Biochemist: The starting design is a 75-residue minibinder against a bacterial cyclophilin-like domain-containing protein.

The target is: MYRRAFLCLTLLAFGWAGPMQAEPSAAKDTTAMTKIRVILPDATLTATLDNSAAGRSFAALLPMDLTLNDYHGIEKISDLPGKLDTTGAPRAYKPETGDITLYAPWGNLAIFIKPFSSAAGLVRLGTFDGAIAPLQKSGALSARFELAE

The binder is: NGEFEAMLAELQKHLDQQKAAKTADVVYEKQEQFMSVSGQFFKKLKAAGGDKEYDDRHFDVIAAFNAFMEEHDSQ

The two are predicted to dock like this:
């Protein structure tokens, strides 16, 4: 049933070239990794956003000020001031320490300070460039997110 | 807090039905239902002051749900 539904016969008739924007998308892809700063009370960290619809839409929200709250000692979470575009995101993701993610079902930002199990609807936005010890501080943290350029 | 108890029971029911499912369609239908109720629980609990016992119980059922989905998707 679903093997036949993969439409290897007819879906190819529309050609994969249709959705691709040949001109500016190619140029952006060659320079694509967006750097950000995350400014905490005691430290400034840097992170690199993925070149994905979700990463780009997250970057479009910047600059922003968030309060990062503990969630069970595994992640820091916050609401977001806007919706992210999760087009093309995998069905699920297994987070690693330092990952910046969206939990799409609840619409919140989740920054992982420990690894966790794979979660459906979890979308990686990027990851911190180095050590994240300042984020592992217990309690709420004020954070300013801004583009690093 | 009968509403939170009812919602936790609903989450457990969705997880149990998901584990008993014979088809991927039912597994993913129950996943969608679980995630919807879980989001509502999270928002309501936060608004009600974040009672630690309910927060811990909610997290535990989420962990069980994620473990099942990870195992299911690996097969």
């Amino acid at each position: 049933m679903y093997r036949r539904a993969f439409l290897c016969l007819t879906l190819l008739a529309f050609g994969w070239a249709g959705p691709m924007q040949a001109e500016p998308s190619a140029a952006k892809d060659t320079t694509a990794m967006t750097k950000i700063r995350v400014i905490l009370p005691d430290a400034t960290l840097t992170a690199t956003l993925d070149n994905s619809a979700a990463g780009r839409s997250f970057a479009a929200l910047l600059p922003m000020d968030l309060t990062l709250n503990d969630y069970h000692g595994i992640e820091k979470i916050s609401d977001l001031p806007g919706k992210l575009d999760t087009t093309g995101a995998p069905r699920a993701y297994k987070p690693e320490t330092g990952d910046i993610t969206l939990y799409a079902p609840w619409g919140n930002l989740a920054i992982f300070i420990k690894p966790f199990s794979s979660a459906a609807g979890l979308v990686r936005l990027g990851t911190f460039d180095g050590a994240i010890a300042p984020l592992q501080k217990s309690g709420a943290l004020s954070a300013r997110f801004e583009l690093a350029e | 807090n009968g509403e939170f108890e009812a919602m936790l029971a609903e989450l457990q029911k969705h997880l149990d039905q998901q584990k008993a499912a014979k088809t991927a369609d039912v597994v993913y239908e129950k996943q969608e239902q679980f995630m919807s109720v879980s989001g509502q629980f999270f928002k309501k609990l936060k608004a009600a002051g974040g009672d630690k016992e309910y927060d811990d119980r909610h997290f535990d059922v989420i962990a069980a749900f994620n473990a099942f989905m990870e195992e299911h998707d690996s097969q």

How does it sit?

Structural biologist: Every structure and effect here is a prediction, with no binding measurements behind it. From binder helix 2, Y28 and Q31 meet target R91, M35 lies against P105 and A120, F42 contacts Y71, I77 and W106, and K46 forms a salt bridge with D79. From helix 3, D55 hydrogen-bonds to target H72, H58 and I62 flank W106, F59 rests on Y71, H72 and F116, and E70 reaches K94 and S118.

Biochemist: Take G39A. Binder G39, in helix 2, only grazes target W106.

Structural biologist: Predicted affinity increases, and this becomes the running best. A39 brushes target P105 and W106, although the binder's M35 leaves P105 and its F42 leaves I77. Alanine may steady the helix while still fitting a tight space.

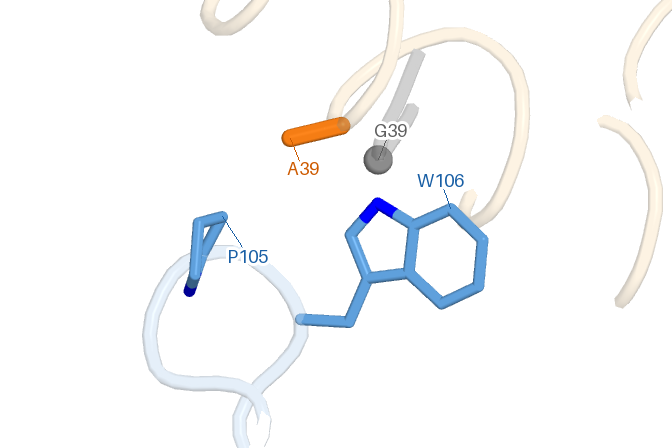
G39A near target P105 and W106, with the old residue gray, the new one orange and target residues blue. Each close-up shows one of several predicted models, with close polar atoms joined by dashes; the text follows the consensus of the predictions, so the two can differ.

Biochemist: What about M35F? The methionine now rests on target A120.

Structural biologist: The mutant is a far poorer predicted binder, with no reliable placement on the target. A rigid ring may be harder to accommodate in this background.

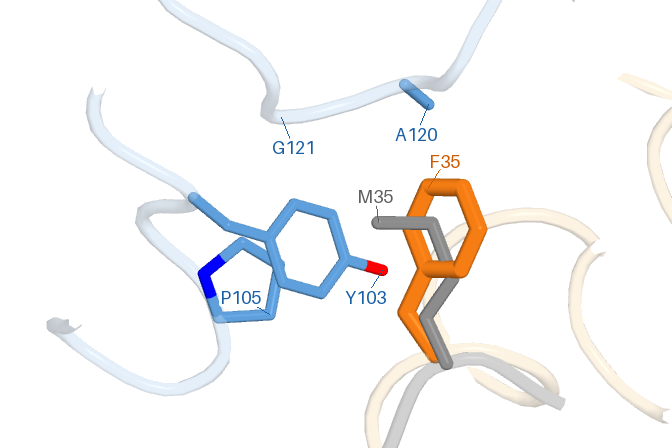
M35F overlaid on the earlier pose, beside target Y103, P105, A120 and G121.

Biochemist: And Y28L/N66D? Binder Y28 contacts target R91, and N66, in helix 3, contacts A119.

Structural biologist: The pair is predicted to be very damaging, leaving the binding mode uncertain. Either losing the ring against arginine or putting a charge beside the target loop could be responsible.

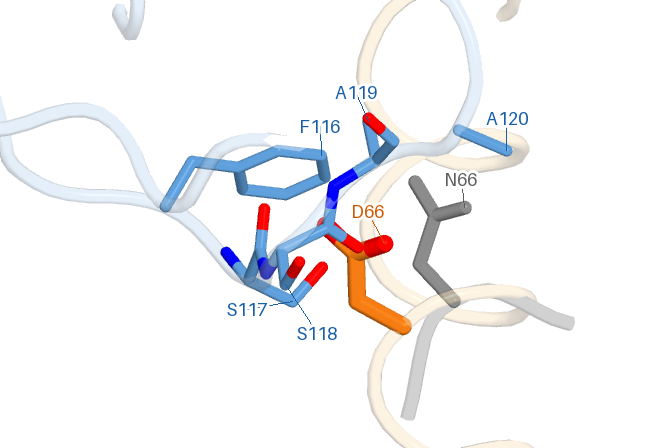
N66D overlaid on the earlier pose, along target F116 through A120.

Biochemist: How does E70N fare? The glutamate touches target S117 and S118 and pairs with K94.

Structural biologist: It scores below the running best. N70 stays against S118 and hydrogen-bonds to its backbone, but that apparently doesn't make up for the lost salt bridge and shorter reach.

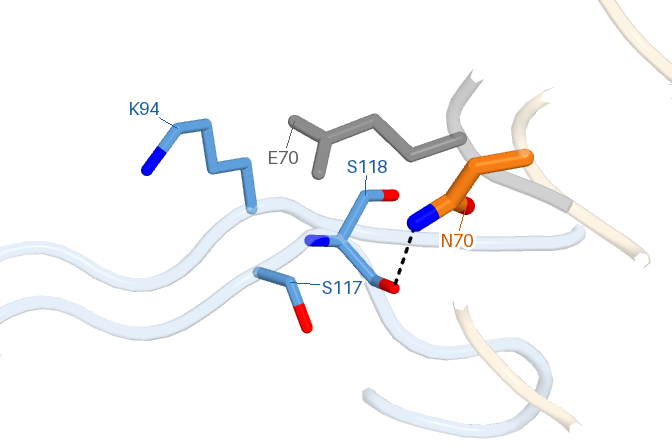
E70N with target K94, S117 and S118.

Biochemist: E32L changes a helix 2 residue with no lasting target contact.

Structural biologist: Predicted affinity decreases sharply, and no convincing complex forms. The contacts don't explain why.

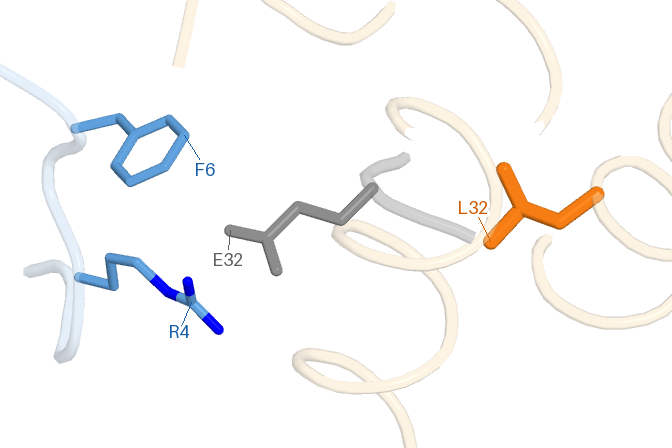
E32L overlaid on the earlier pose, with target R4 and F6.

Biochemist: Consider A24I/F42N. Binder A24 has no regular contact, while F42 lies against target W106.

Structural biologist: This mutant is predicted to bind more weakly. I24 makes no regular contact either, N42 still meets W106, and binder M35 regains target P105. A small amide probably covers tryptophan less well than a ring, but the swaps aren't separated.

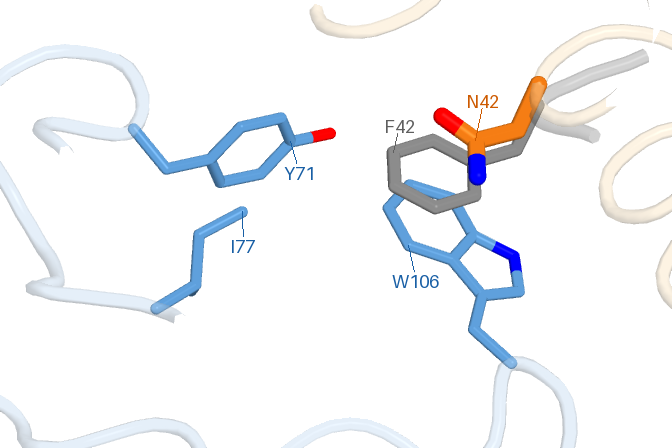
F42N with target Y71, I77 and W106.

Biochemist: What happens with H14Y/M35F? Binder H14, in helix 1, doesn't engage the target, and M35 touches A120.

Structural biologist: It is a better predicted binder, and both swaps join G39A in the running best. F35 spans target P105 and A120, binder S38 hydrogen-bonds to W106, and N66 bonds to the A120 backbone. Binder E70 loses its salt bridge and its S117 contact.

M35F without H14Y scores far below the same parent, so the tyrosine matters here. Y14 has no steady target contact, which suggests an indirect effect, perhaps through helix packing.

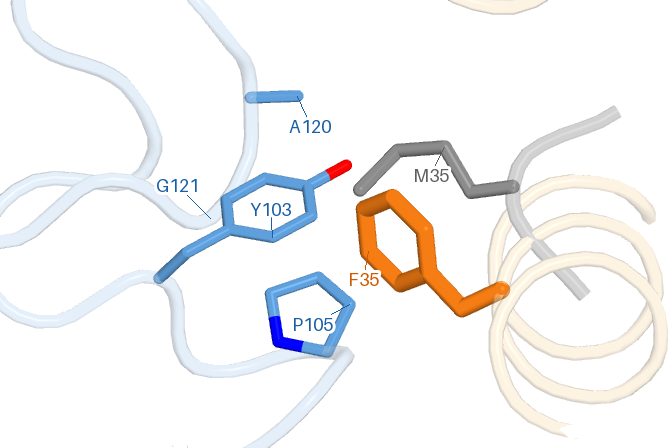
M35F beside target Y103, P105, A120 and G121.

Biochemist: And A39S, where the alanine skims target P105 and W106?

Structural biologist: It scores far below the running best, with no dependable pose. The hydroxyl may lack a partner in this nonpolar spot, and serine favors helices less.

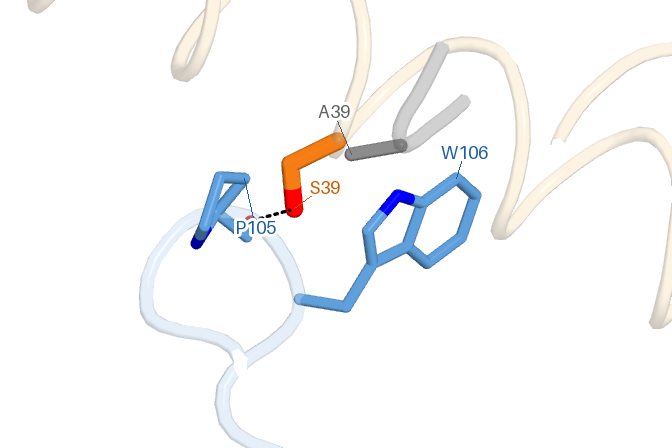
A39S near target P105 and W106.

Biochemist: What does A39Y do at that same light contact?

Structural biologist: Predicted affinity decreases steeply. Y39 lies against target W106 and binder F42 gains Y71, but the S38 hydrogen bond and K46 salt bridge disappear. The ring's bulk probably shifts helix 2 away from those partners.

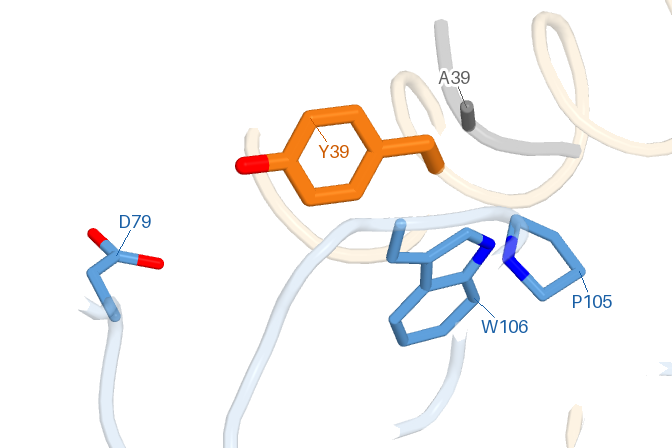
A39Y with target D79, P105 and W106.

Biochemist: Now N66V. The asparagine touches target A119 and bonds to the A120 backbone.

Structural biologist: The swap is predicted to be severely damaging, and the binder finds no clear position. Valine cannot make that hydrogen bond, a likely cause.

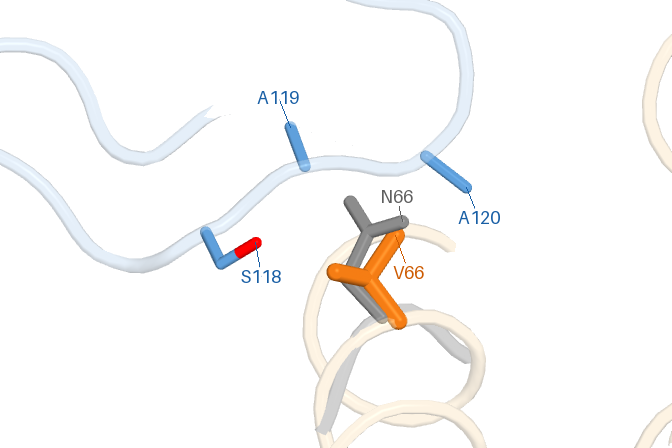
N66V overlaid on the earlier pose, beside target S118, A119 and A120.

Biochemist: Does N66I differ, facing the same A119 and A120?

Structural biologist: It too is a far poorer predicted binder without a credible pose. Extra nonpolar surface seems no substitute for the amide.

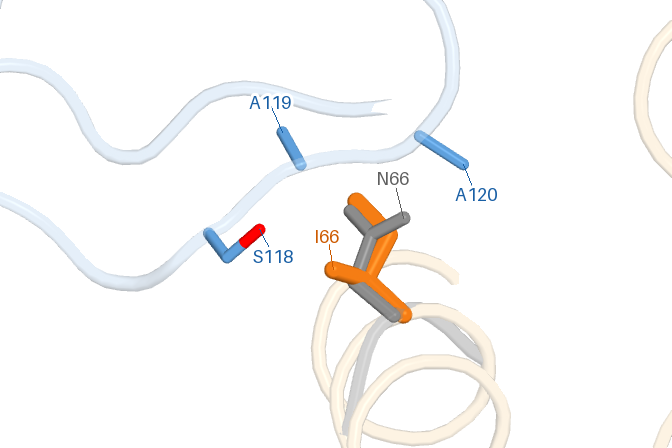
N66I overlaid on the earlier pose, beside target S118, A119 and A120.

Biochemist: How about F59N? That ring sits among target Y71, H72, I74 and F116.

Structural biologist: The mutant is predicted to bind much more weakly, and its placement is unresolved. Asparagine is probably too small and polar for this largely aromatic patch.

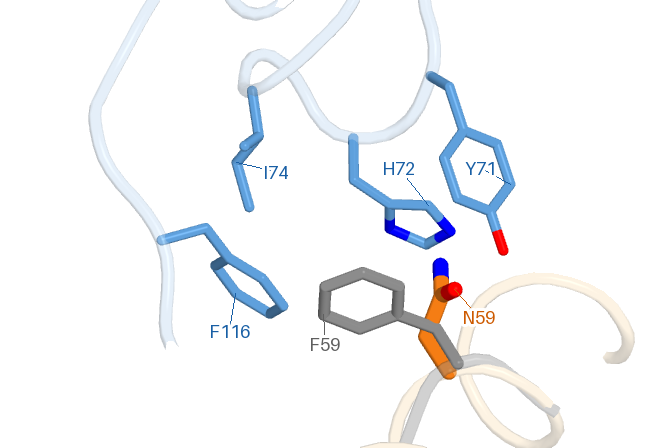
F59N overlaid on the earlier pose, among target Y71, H72, I74 and F116.

Biochemist: And I62Q, where the isoleucine leans on target W106?

Structural biologist: Predicted affinity decreases greatly, with no trustworthy arrangement of the complex. The tryptophan likely needs a nonpolar neighbor here.

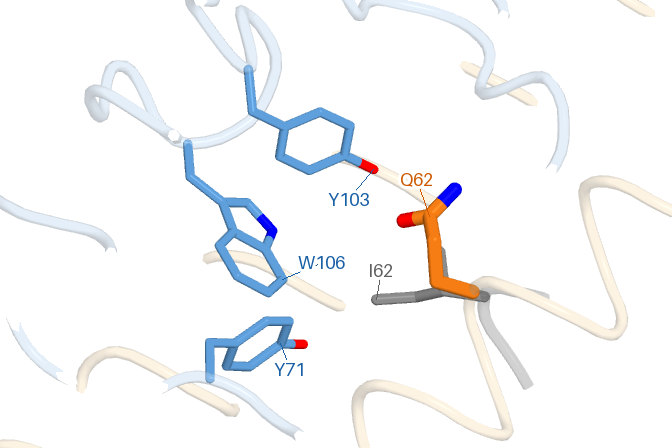
I62Q overlaid on the earlier pose, near target Y71, Y103 and W106.

Biochemist: N66F puts a ring where the amide meets target A119 and the A120 backbone.

Structural biologist: That scores far below the running best. F66 contacts target F116 and A119, but the backbone bond is gone, binder F35 leaves P105, and S38 loses its bond to W106. The ring seems to gain local packing at its neighbors' expense.

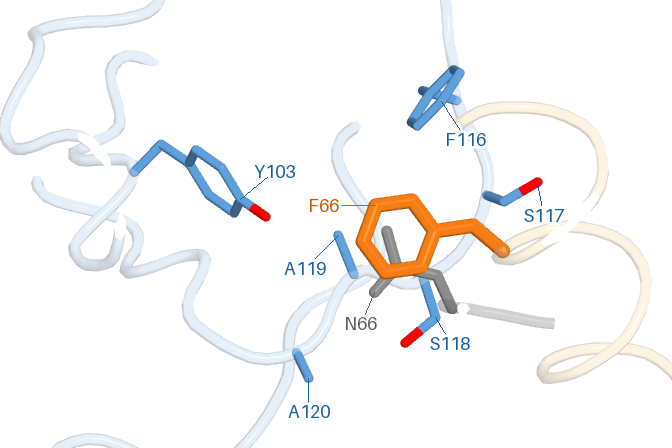
N66F with target Y103 and F116 through A120.

Biochemist: What of F42W/N66S? Binder F42 touches target W106, and N66 holds A119 and A120.

Structural biologist: The result is a poorer predicted binder. W42 reaches target Y71, I77 and W106, and binder E70 recovers K94 and S117, but S66 merely skims F116 through A119. Losing the backbone bond would fit the other swaps at 66, though W42 may share the blame.

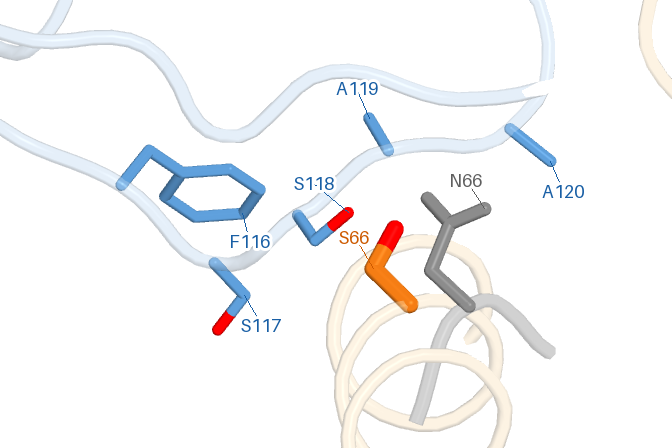
N66S along target F116 through A120.

Biochemist: Then A63L, at a helix 3 position without steady target contact?

Structural biologist: It is predicted to bind much more tightly and becomes the running best. L63 reaches target F116, and binder F65 now contacts A120. Leucine probably fills space that alanine leaves empty, extending the nonpolar patch around binder F59.

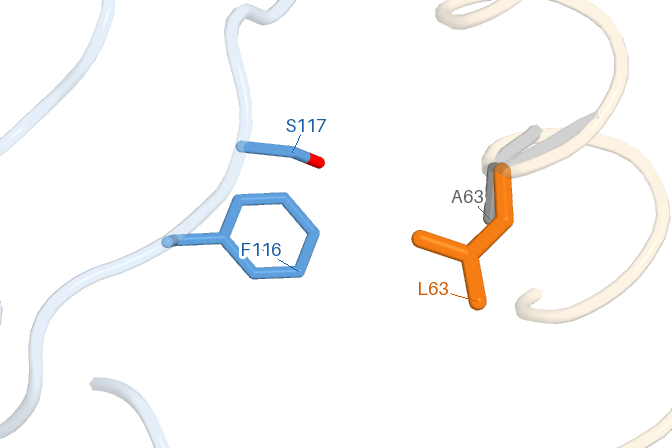
A63L beside target F116 and S117.

Biochemist: And F59H/E70R? Binder F59 contacts target Y71, H72, I74 and F116, while E70 touches S118.

Structural biologist: Together they are predicted to be highly damaging, with no well-defined pose. Histidine may be too polar for that patch, or arginine may be repelled by target K94; the two effects can't be told apart.

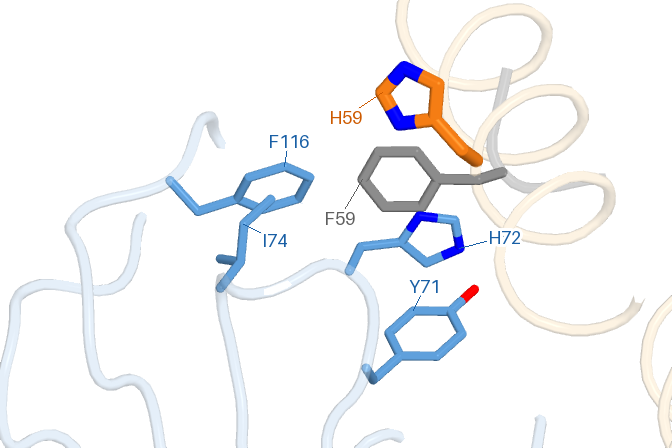
F59H overlaid on the earlier pose, among target Y71, H72, I74 and F116.

Biochemist: Which design comes out best overall?

Structural biologist: H14Y/M35F/G39A/A63L, a far better predicted binder than the start, with a confidently modelled interface.

Its sequence is: NGEFEAMLAELQKYLDQQKAAKTADVVYEKQEQFFSVSAQFFKKLKAAGGDKEYDDRHFDVILAFNAFMEEHDSQ

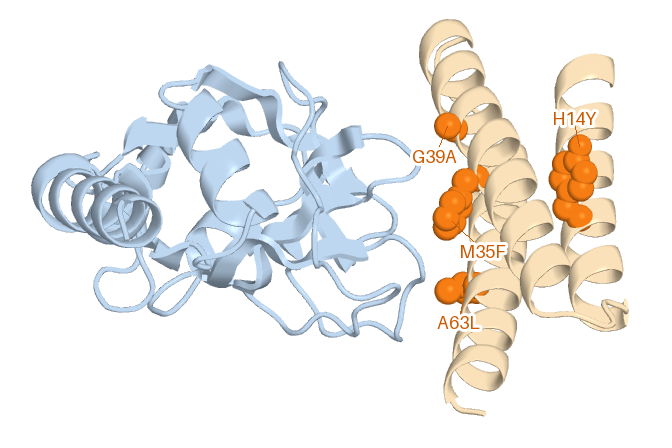
The final complex, with the target pale blue, the binder pale orange and changed side chains as orange spheres.

Biochemist: So what does this target want from a binder?

Structural biologist: The predictions favor nonpolar coverage of its aromatic residues: binder F42 and I62 against W106, F59 in the Y71, H72, I74 and F116 patch, and L63 against F116. Binder F35 suits P105 and A120 when accompanied by Y14, and position 39 does best with a small, nonpolar alanine.

Among polar contacts, they favor binder N66 bonding to the target's A120 backbone. The best design also keeps S38 bonded to target W106, K46 paired with D79, D55 bonded to H72, and Y28 against R91.

They disfavor polar replacements at binder 59 and 62, a hydroxyl or large ring at 39, nonpolar residues at 66, asparagine in place of E70, and leucine in place of E32, even though E32 makes no steady contact.